Fitting a minibinder to a DUF2726 protein

A tryptophan sits on the last helix of the target, a DUF2726 domain-containing protein from Prosthecobacter sp. It belongs to a mostly helical site that mixes greasy side chains with histidines and charged residues.

The target sequence is: MQPTPQAPDNAPARPISQPLLTRSESLFLACLENLSHQRCHIQCKPRLTDFLHDEALAGFQKICQRHIDFFIYRKEDWLPMLAIEFEDDDNSAEKSSRRMRDRKLVNDVLQSTGVPLVHVHAKEIDQIDTLVHKLTAAWHQRAAALET

The 94-residue minibinder starts as: DLREQIEKFIKILKKMDLEDRDDFIKRLEKLLASADSPDPVNQFINVYKLVQIIKAVLEIAKKNDEKEYVKILQKHLKKVRKIFKKSADYFFDN

Here is the predicted structure of the unmutated complex.
Amino acid sequence: MQPTPQAPDNAPARPISQPLLTRSESLFLACLENLSHQRCHIQCKPRLTDFLHDEALAGFQKICQRHIDFFIYRKEDWLPMLAIEFEDDDNSAEKSSRRMRDRKLVNDVLQSTGVPLVHVHAKEIDQIDTLVHKLTAAWHQRAAALET
Amino acid sequence: DLREQIEKFIKILKKMDLEDRDDFIKRLEKLLASADSPDPVNQFINVYKLVQIIKAVLEIAKKNDEKEYVKILQKHLKKVRKIFKKSADYFFDN
């Protein structure tokens, strides 16, 4: 008796590959790609430890597996420019609760590096004026801070 | 010139037989009303909106197998994308 290539009915779930992004996150990524016109790098679901490697990670065990939804880098050198937390009306209660518990710590870590954290709600994909002004302001704030 | 490109696209749309043509034209007329904004952020937003409308109409033309209009729209989109690329210089400093 062997499993067929088709998944057996009532069998325990098998590990499968899953999409990295939800549908709304995928729509937002497409929006970011259109807006950026390849003038920056966009990273999906990075861990904080992917770009933070020093004392700014004090207490890093609490956040070492914490993801940021999107991270935007300067094209020429991959310098971190801004972080994006993407909020969806359909977020699970678990994701919303985790975000609240970790919010201050993530904000403190990013603030210590000078990288702005931008909160974007899924409805803002249809409110492009608001979205562009918010992203542009964060980018210019970061760029200005780097010159000092 | 963004105004010029919007006016050209309206002329193209008026020649096409599209179910939602009047809705696209209304969206373009709203865009035309703000086309001369001196604010570079607003200019970037306006060119982005124009690109998205052209892409939407292009996809309809492709689904309908309108080969002549597909070519016209692709040529127009290419021209507007050059404007869009230049408008992005303000936001993503080198």
């Amino acid at each position: 008796m062997q499993p067929t290539p088709q998944a057996p009915d009532n069998a325990p779930a098998r590990p499968i590959s899953q999409p990295l992004l939800t549908r709304s996150e995928s729509l937002f990524l497409a929006c970011l790609e259109n807006l950026s016109h390849q003038r920056c790098h966009i990273q999906c679901k990075p861990r904080l430890t992917d770009f933070l490697h020093d004392e700014a990670l004090a207490g890093f065990q609490k956040i070492c597996q914490r993801h940021i939804d999107f991270f935007i880098y300067r094209k020429e050198d991959w310098l971190p420019m801004l972080a994006i937390e993407f909020e969806d009306d359909d977020n699970s209660a678990e994701k919303s609760s985790r975000r609240m518990r970790d919010r201050k710590l993530v904000n403190d870590v990013l603030q210590s590096t000078g990288v702005p954290l931008v909160h974007v709600h899924a409805k803002e994909i249809d409110q492009i004026d608001t979205l562009v002004h918010k992203l542009t302001a964060a980018w210019h704030q970061r760029a200005a801070a780097l010159e000092t | 010139d963004l105004r010029e490109q919007i006016e050209k696209f309206i002329k193209i749309l008026k020649k096409m037989d599209l179910e939602d043509r009047d809705d696209f034209i209304k969206r373009l007329e709203k865009l035309l009303a703000s086309a001369d904004s001196p604010d570079p952020v607003n200019q970037f937003i306006n060119v982005y909106k124009l690109v998205q409308i052209i892409k939407a109409v292009l996809e309809i033309a492709k689904k309908n197998d309108e080969k002549e209009y597909v070519k016209i729209l692709q040529k127009h989109l290419k021209k507007v994308r050059k404007i869009f690329k230049k408008s992005a210089d303000y936001f993503f400093d080198n």

The binder meets the site with its third and fourth helices. All structures and binding outcomes here are computed, not measured.

Is methionine in place of Ile45, with threonine in place of Asp93, likely to make the binder stickier? Ile45, on helix 3, rests against the target's Asp129 and Val132, while Asp93, on helix 4, grazes its Trp139. No, it is predicted to be far less sticky. The mutant has no reliable modelled position, and neither mutation can be blamed alone.

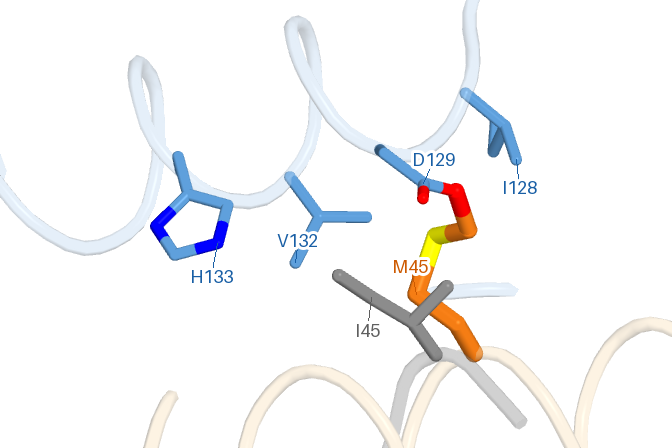
Methionine (orange) in place of Ile45 (gray), with target Ile128, Asp129, Val132 and His133 (blue). Each close-up shows one of several predicted models, with close polar atoms joined by dashes; the text goes by what most predictions agree on, which may be fewer bonds.

Would lysine in place of Phe92 give a better binder? This helix 4 ring nestles among the target's Ser36, Arg39, Cys40 and Trp139. No, the prediction is a far worse binder, with no dependable fit. A positive charge probably sits poorly in a spot bordered by arginine and tryptophan.

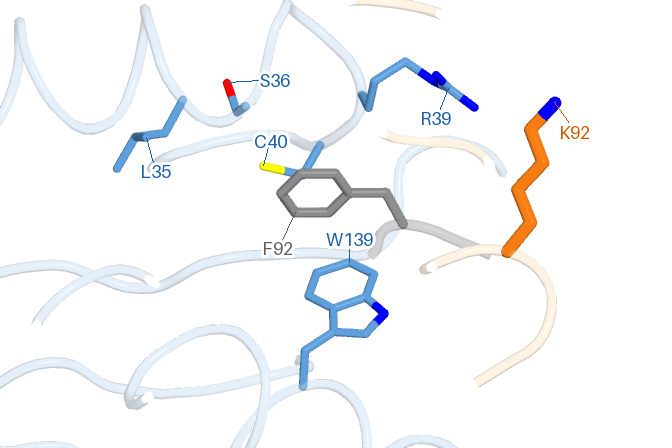
Lysine in place of Phe92, overlaid on the earlier pose, with target Arg39 and Trp139.

Does alanine in place of Phe92, that same ring, give the target a stronger partner? No, a far weaker one is expected. Again no convincing complex emerges. Alanine adds no charge, so losing the large hydrophobic ring seems damaging in itself.

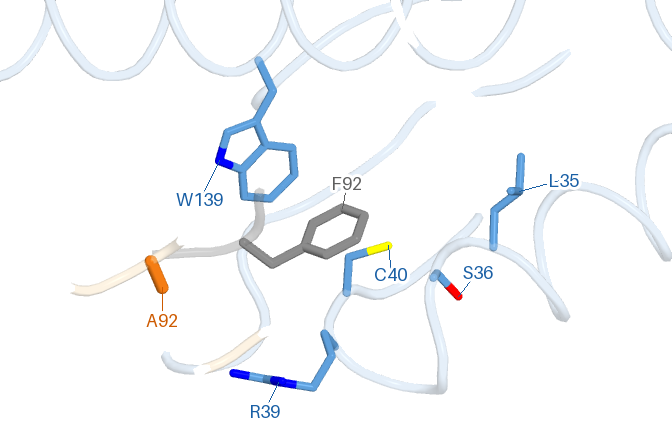
Alanine in place of Phe92, overlaid on the earlier pose, with target Cys40 and Trp139.

Is histidine in place of Tyr90 likely to add stickiness? The helix 4 tyrosine leans on the target's His140 and shares a backbone hydrogen bond with it. No, predicted binding is about unchanged, and tyrosine stays. Histidine only brushes His140, and the binder's Phe91 loses its backbone bond to target Trp139, suggesting that these contacts are dispensable.

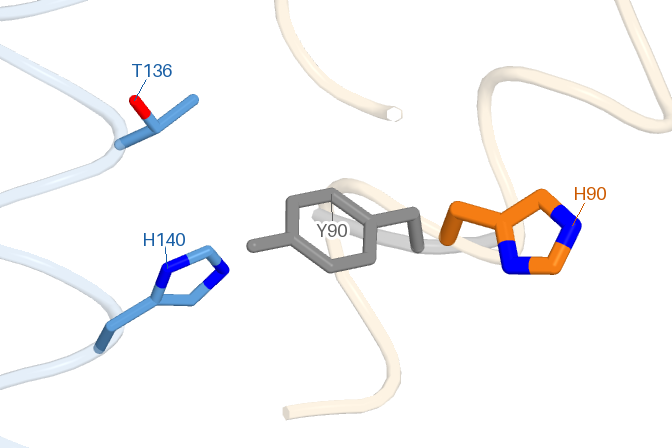
Histidine in place of Tyr90, with target Thr136 and His140.

Would arginine in place of Lys49, plus glutamate in place of Asn94, make a better binder? Lys49, on helix 3, touches the target's Ile128 and forms a salt bridge with its Asp129. The terminal Asn94 skims target Arg39 and Glu76. No, the computed result is a worse binder. Its placement is uncertain, so contacts cannot explain why, though position 49 keeps its charge.

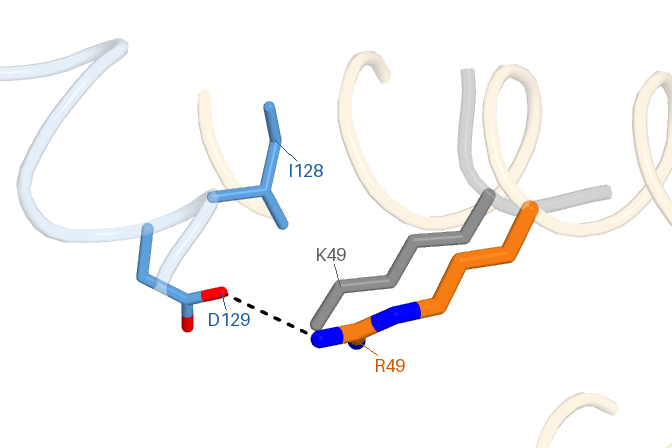
Arginine in place of Lys49, with target Ile128 and Asp129.

Does the target get a stronger partner from methionine in place of Lys49 and isoleucine in place of Phe92? The lysine pairs with target Asp129, and the ring lies against target Trp139. No, a far weaker partner is predicted, with no trustworthy arrangement. Methionine cannot form a salt bridge and isoleucine lacks a flat aromatic face, so either could be responsible.

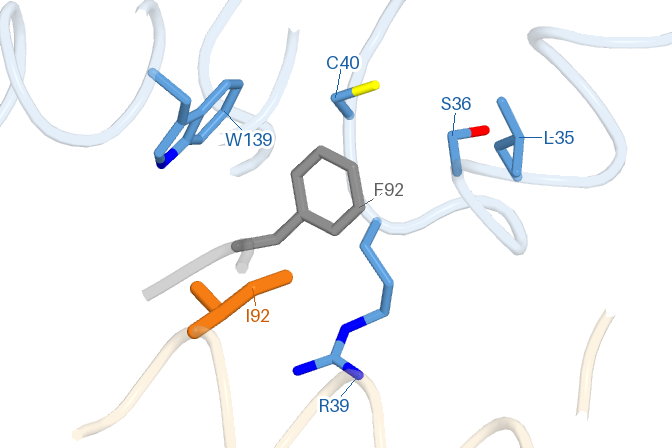
Isoleucine in place of Phe92, overlaid on the earlier pose, with target Arg39 and Trp139.

Is threonine in place of Phe44 likely to make the binder stickier? This helix 3 ring covers the target's Leu35 and Val132. No, it is modelled as less sticky, and its position is unresolved. Threonine is probably too small and polar to cover that greasy pair.

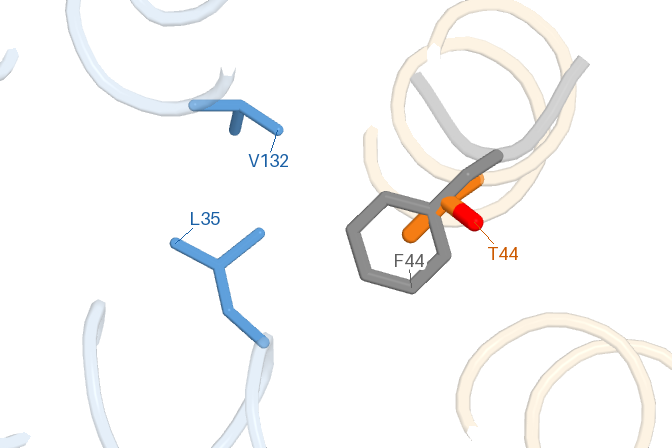
Threonine in place of Phe44, with target Leu35 and Val132.

Would ordering methionine in place of Gln52 and valine in place of Phe91 get us a better binder? Gln52, on helix 3, just reaches the target's Asn34. Phe91, on helix 4, presses on target Thr136 and has a backbone hydrogen bond to Trp139. Yes, a far better binder is predicted, and this mutant becomes the working design.

Met52 now settles against Asn34, while Val91 keeps the Thr136 contact and moves its backbone bond to target His140. The binder's Phe92 gains contact with Thr136 and a backbone bond to Trp139, and its Asp93 forms a salt bridge with target Arg39, although its Phe84 and Lys85 lose contacts. The smaller valine may let the end of helix 4 reseat, but the two mutations' effects cannot be separated.

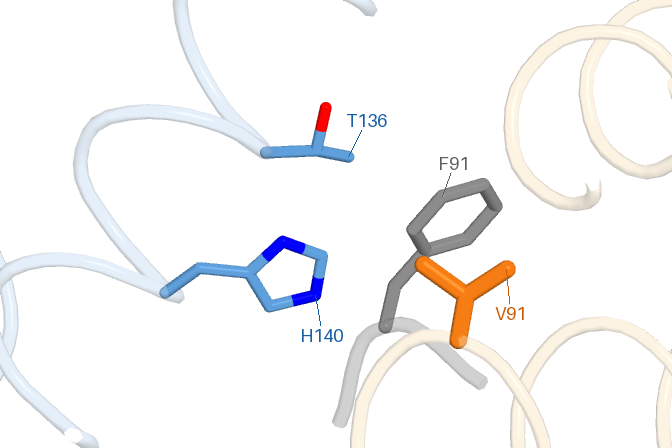
Valine in place of Phe91, with target Thr136 and His140.

Does glutamate in place of Asp39, a loop residue that grazes the target's His133, make a stronger partner? No, an equivalent one is expected, so aspartate stays. Glutamate keeps the charge and finds no lasting contact, which probably explains the similarity.

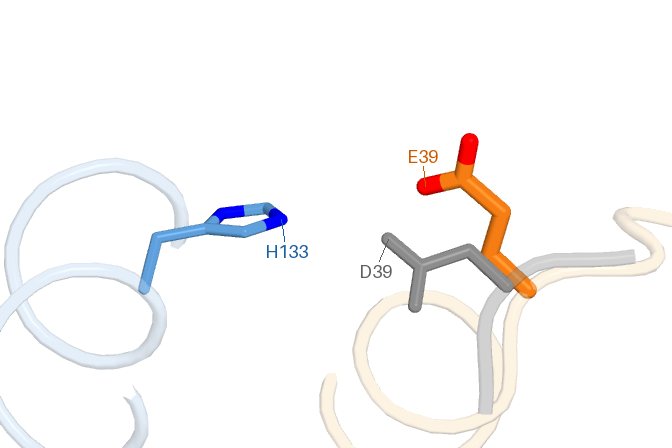
Glutamate in place of Asp39, with target His133.

Is serine in place of Asp89, with leucine in place of Phe92, likely to increase stickiness? In the working design, Asp89 on helix 4 forms a salt bridge with target Arg39, while Phe92 meets target Thr136 and Trp139. No, predicted stickiness falls steeply, and no clear binding mode appears. The missing charge may matter, though the result also echoes the earlier losses of this ring.

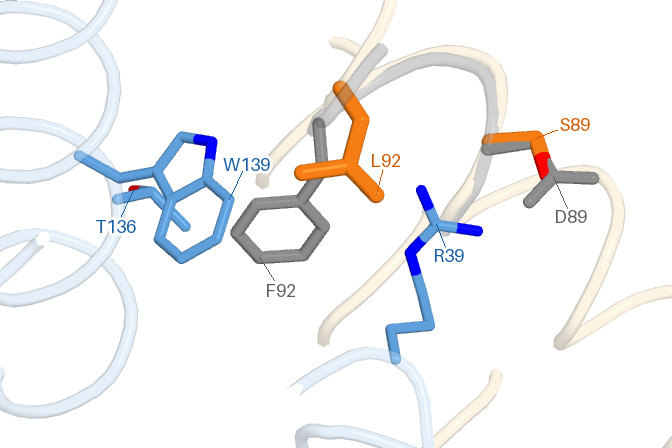
Serine and leucine in place of Asp89 and Phe92, overlaid on the earlier pose, with target Arg39, Thr136 and Trp139.

Would glutamine in place of Asn94 give a better binder? This last residue now lightly touches the target's His140. No, the prediction is an equivalent binder, and the mutation is dropped. Glutamine holds no stable contact, as might be expected of a loose chain end, though the binder's Phe84 picks up target Leu35.

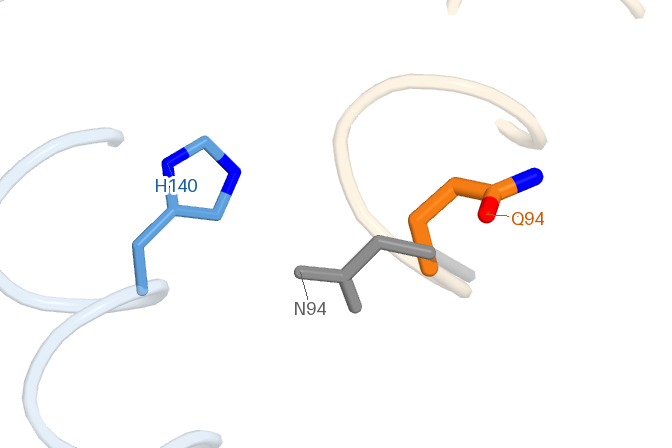
Glutamine in place of Asn94, with target His140.

Does tryptophan in place of Phe44, with isoleucine in place of Val91, give the target a stronger partner? Phe44 covers target Leu35 and Val132, while Val91 touches target Thr136 and has a backbone bond to His140. Yes, a stronger partner is predicted, and both mutations join the working design.

Trp44 keeps the greasy contacts and adds a hydrogen bond to the backbone of Leu35, something a phenylalanine ring cannot offer. Ile91 retains the His140 bond but leaves Thr136. Elsewhere on the binder, Phe84 and Lys85 gain contacts while Tyr48 and Phe92 shed some. Tryptophan's new bond is a plausible cause, but neither mutation is tested alone.

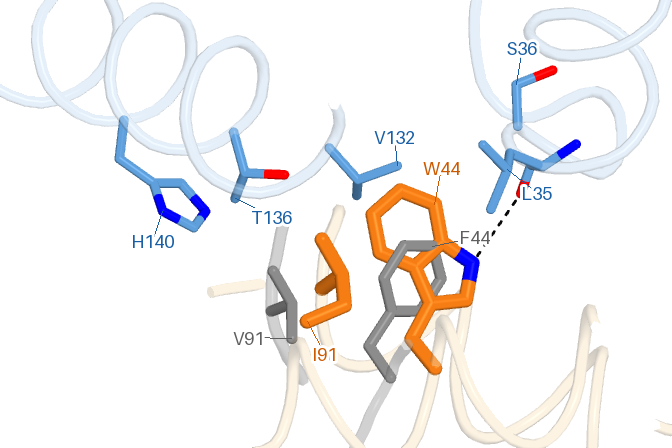
Tryptophan and isoleucine in place of Phe44 and Val91, with target Leu35, Val132, Thr136 and His140.

Is aspartate in place of Ser37, a loop residue with no regular hold on the target, likely to make the binder stickier? No, computed binding is about unchanged, and serine remains. Aspartate does not engage the target either, presumably because it lies too far away.

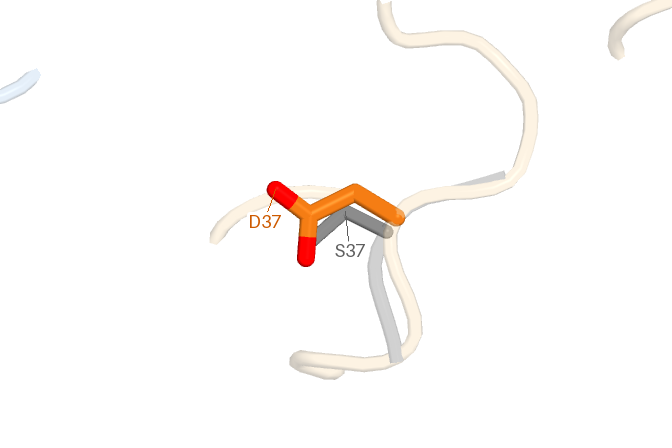
Aspartate in place of Ser37, with no target residue near enough to draw.

Would aspartate in place of Arg81 yield a better binder? This helix 4 arginine makes only glancing contact with the target's His37. Yes, a better binder is predicted, and it becomes the working design. Asp81 both rests against His37 and hydrogen-bonds to it, while the binder's Ala88 loses its contact there. A short carboxylate, able to accept a hydrogen bond, probably suits the histidine better than a long, positive side chain.

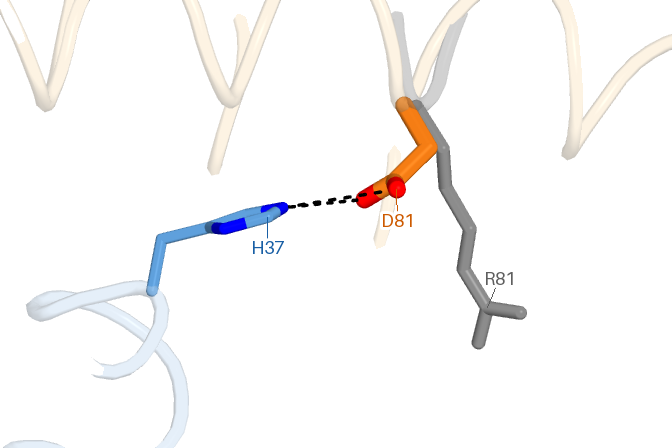
Aspartate in place of Arg81, with target His37.

Does lysine in place of Val41, with phenylalanine in place of Tyr48, make a stronger partner? Both lie on helix 3, Val41 against the target's His133 and Tyr48 against its Asn34 and Leu35. No, a far weaker one is predicted. Yet both positions keep their partners, Lys41 adds a hydrogen bond to target Thr136, and Phe48 reaches target Ile128. The binder's Trp44 also gains Thr136, while its Phe92 loses target Cys40. These contacts do not readily explain so large a drop.

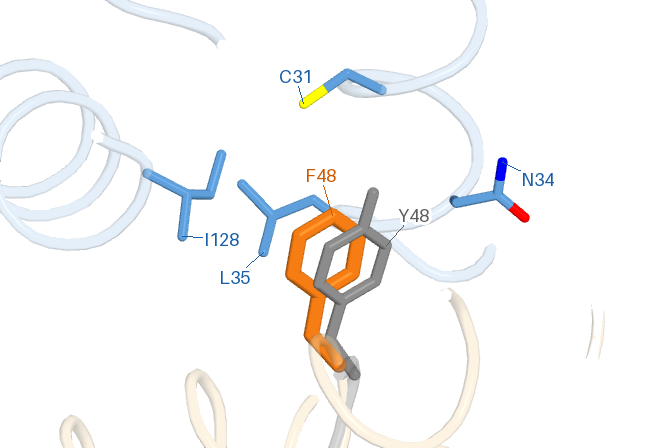
Phenylalanine in place of Tyr48, with target Cys31, Asn34, Leu35 and Ile128.

Is threonine in place of Asp39, plus arginine in place of Ile45, likely to add stickiness? Asp39 skims the target's His133, and Ile45 sits on its Asp129 and Val132. No, the mutant is expected to be far less sticky, and it cannot be placed reliably. Position 45 may need a compact hydrophobic side chain despite the nearby acid. That would fit the methionine mutant too, although both carry a second mutation.

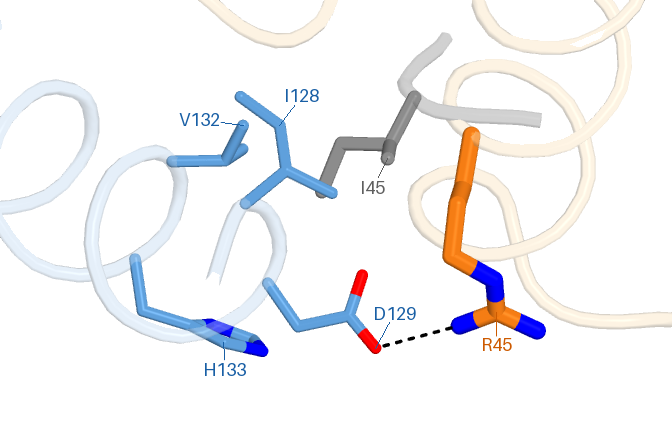
Arginine in place of Ile45, with target Ile128, Asp129, Val132 and His133.

The best design overall carries Trp44, Met52, Asp81 and Ile91. It is predicted to bind far better than the starting design, through a confidently modelled interface.

Its sequence is: DLREQIEKFIKILKKMDLEDRDDFIKRLEKLLASADSPDPVNQWINVYKLVMIIKAVLEIAKKNDEKEYVKILQKHLKKVDKIFKKSADYIFDN

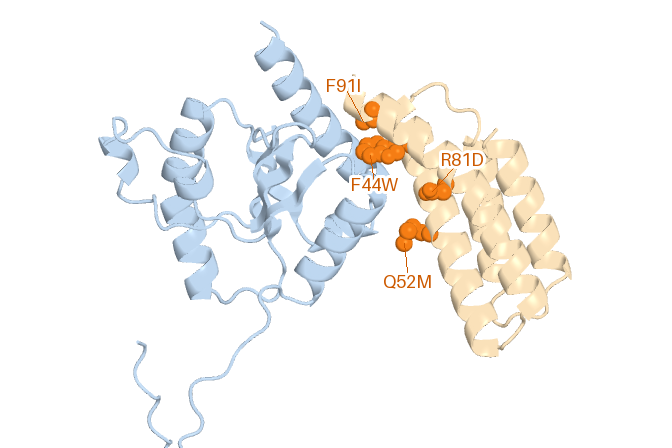
The final complex, with the target pale blue, the binder pale orange and the changed side chains as orange spheres.

On binder helix 3, the predictions favor a large aromatic at 44 over the target's Leu35 and Val132, where tryptophan can also bond to the backbone. They favor keeping Val41, Ile45 and Tyr48 around it, Lys49 opposite target Asp129, and Met52 against target Asn34, though all of those preferences come from paired mutations.

On helix 4, they favor aspartate at 81 for the target's His37 and, most consistently, phenylalanine at 92 beside its Trp139. The preferred design also has a branched hydrophobic residue at 91 and acids at 89 and 93 facing target Arg39. The predictions argue against replacing Phe92, putting a small polar residue at 44, or, less certainly, adding positive charge at 41 or 45. The swaps tried alone at binder positions 37, 39, 90 and 94 are expected to offer little.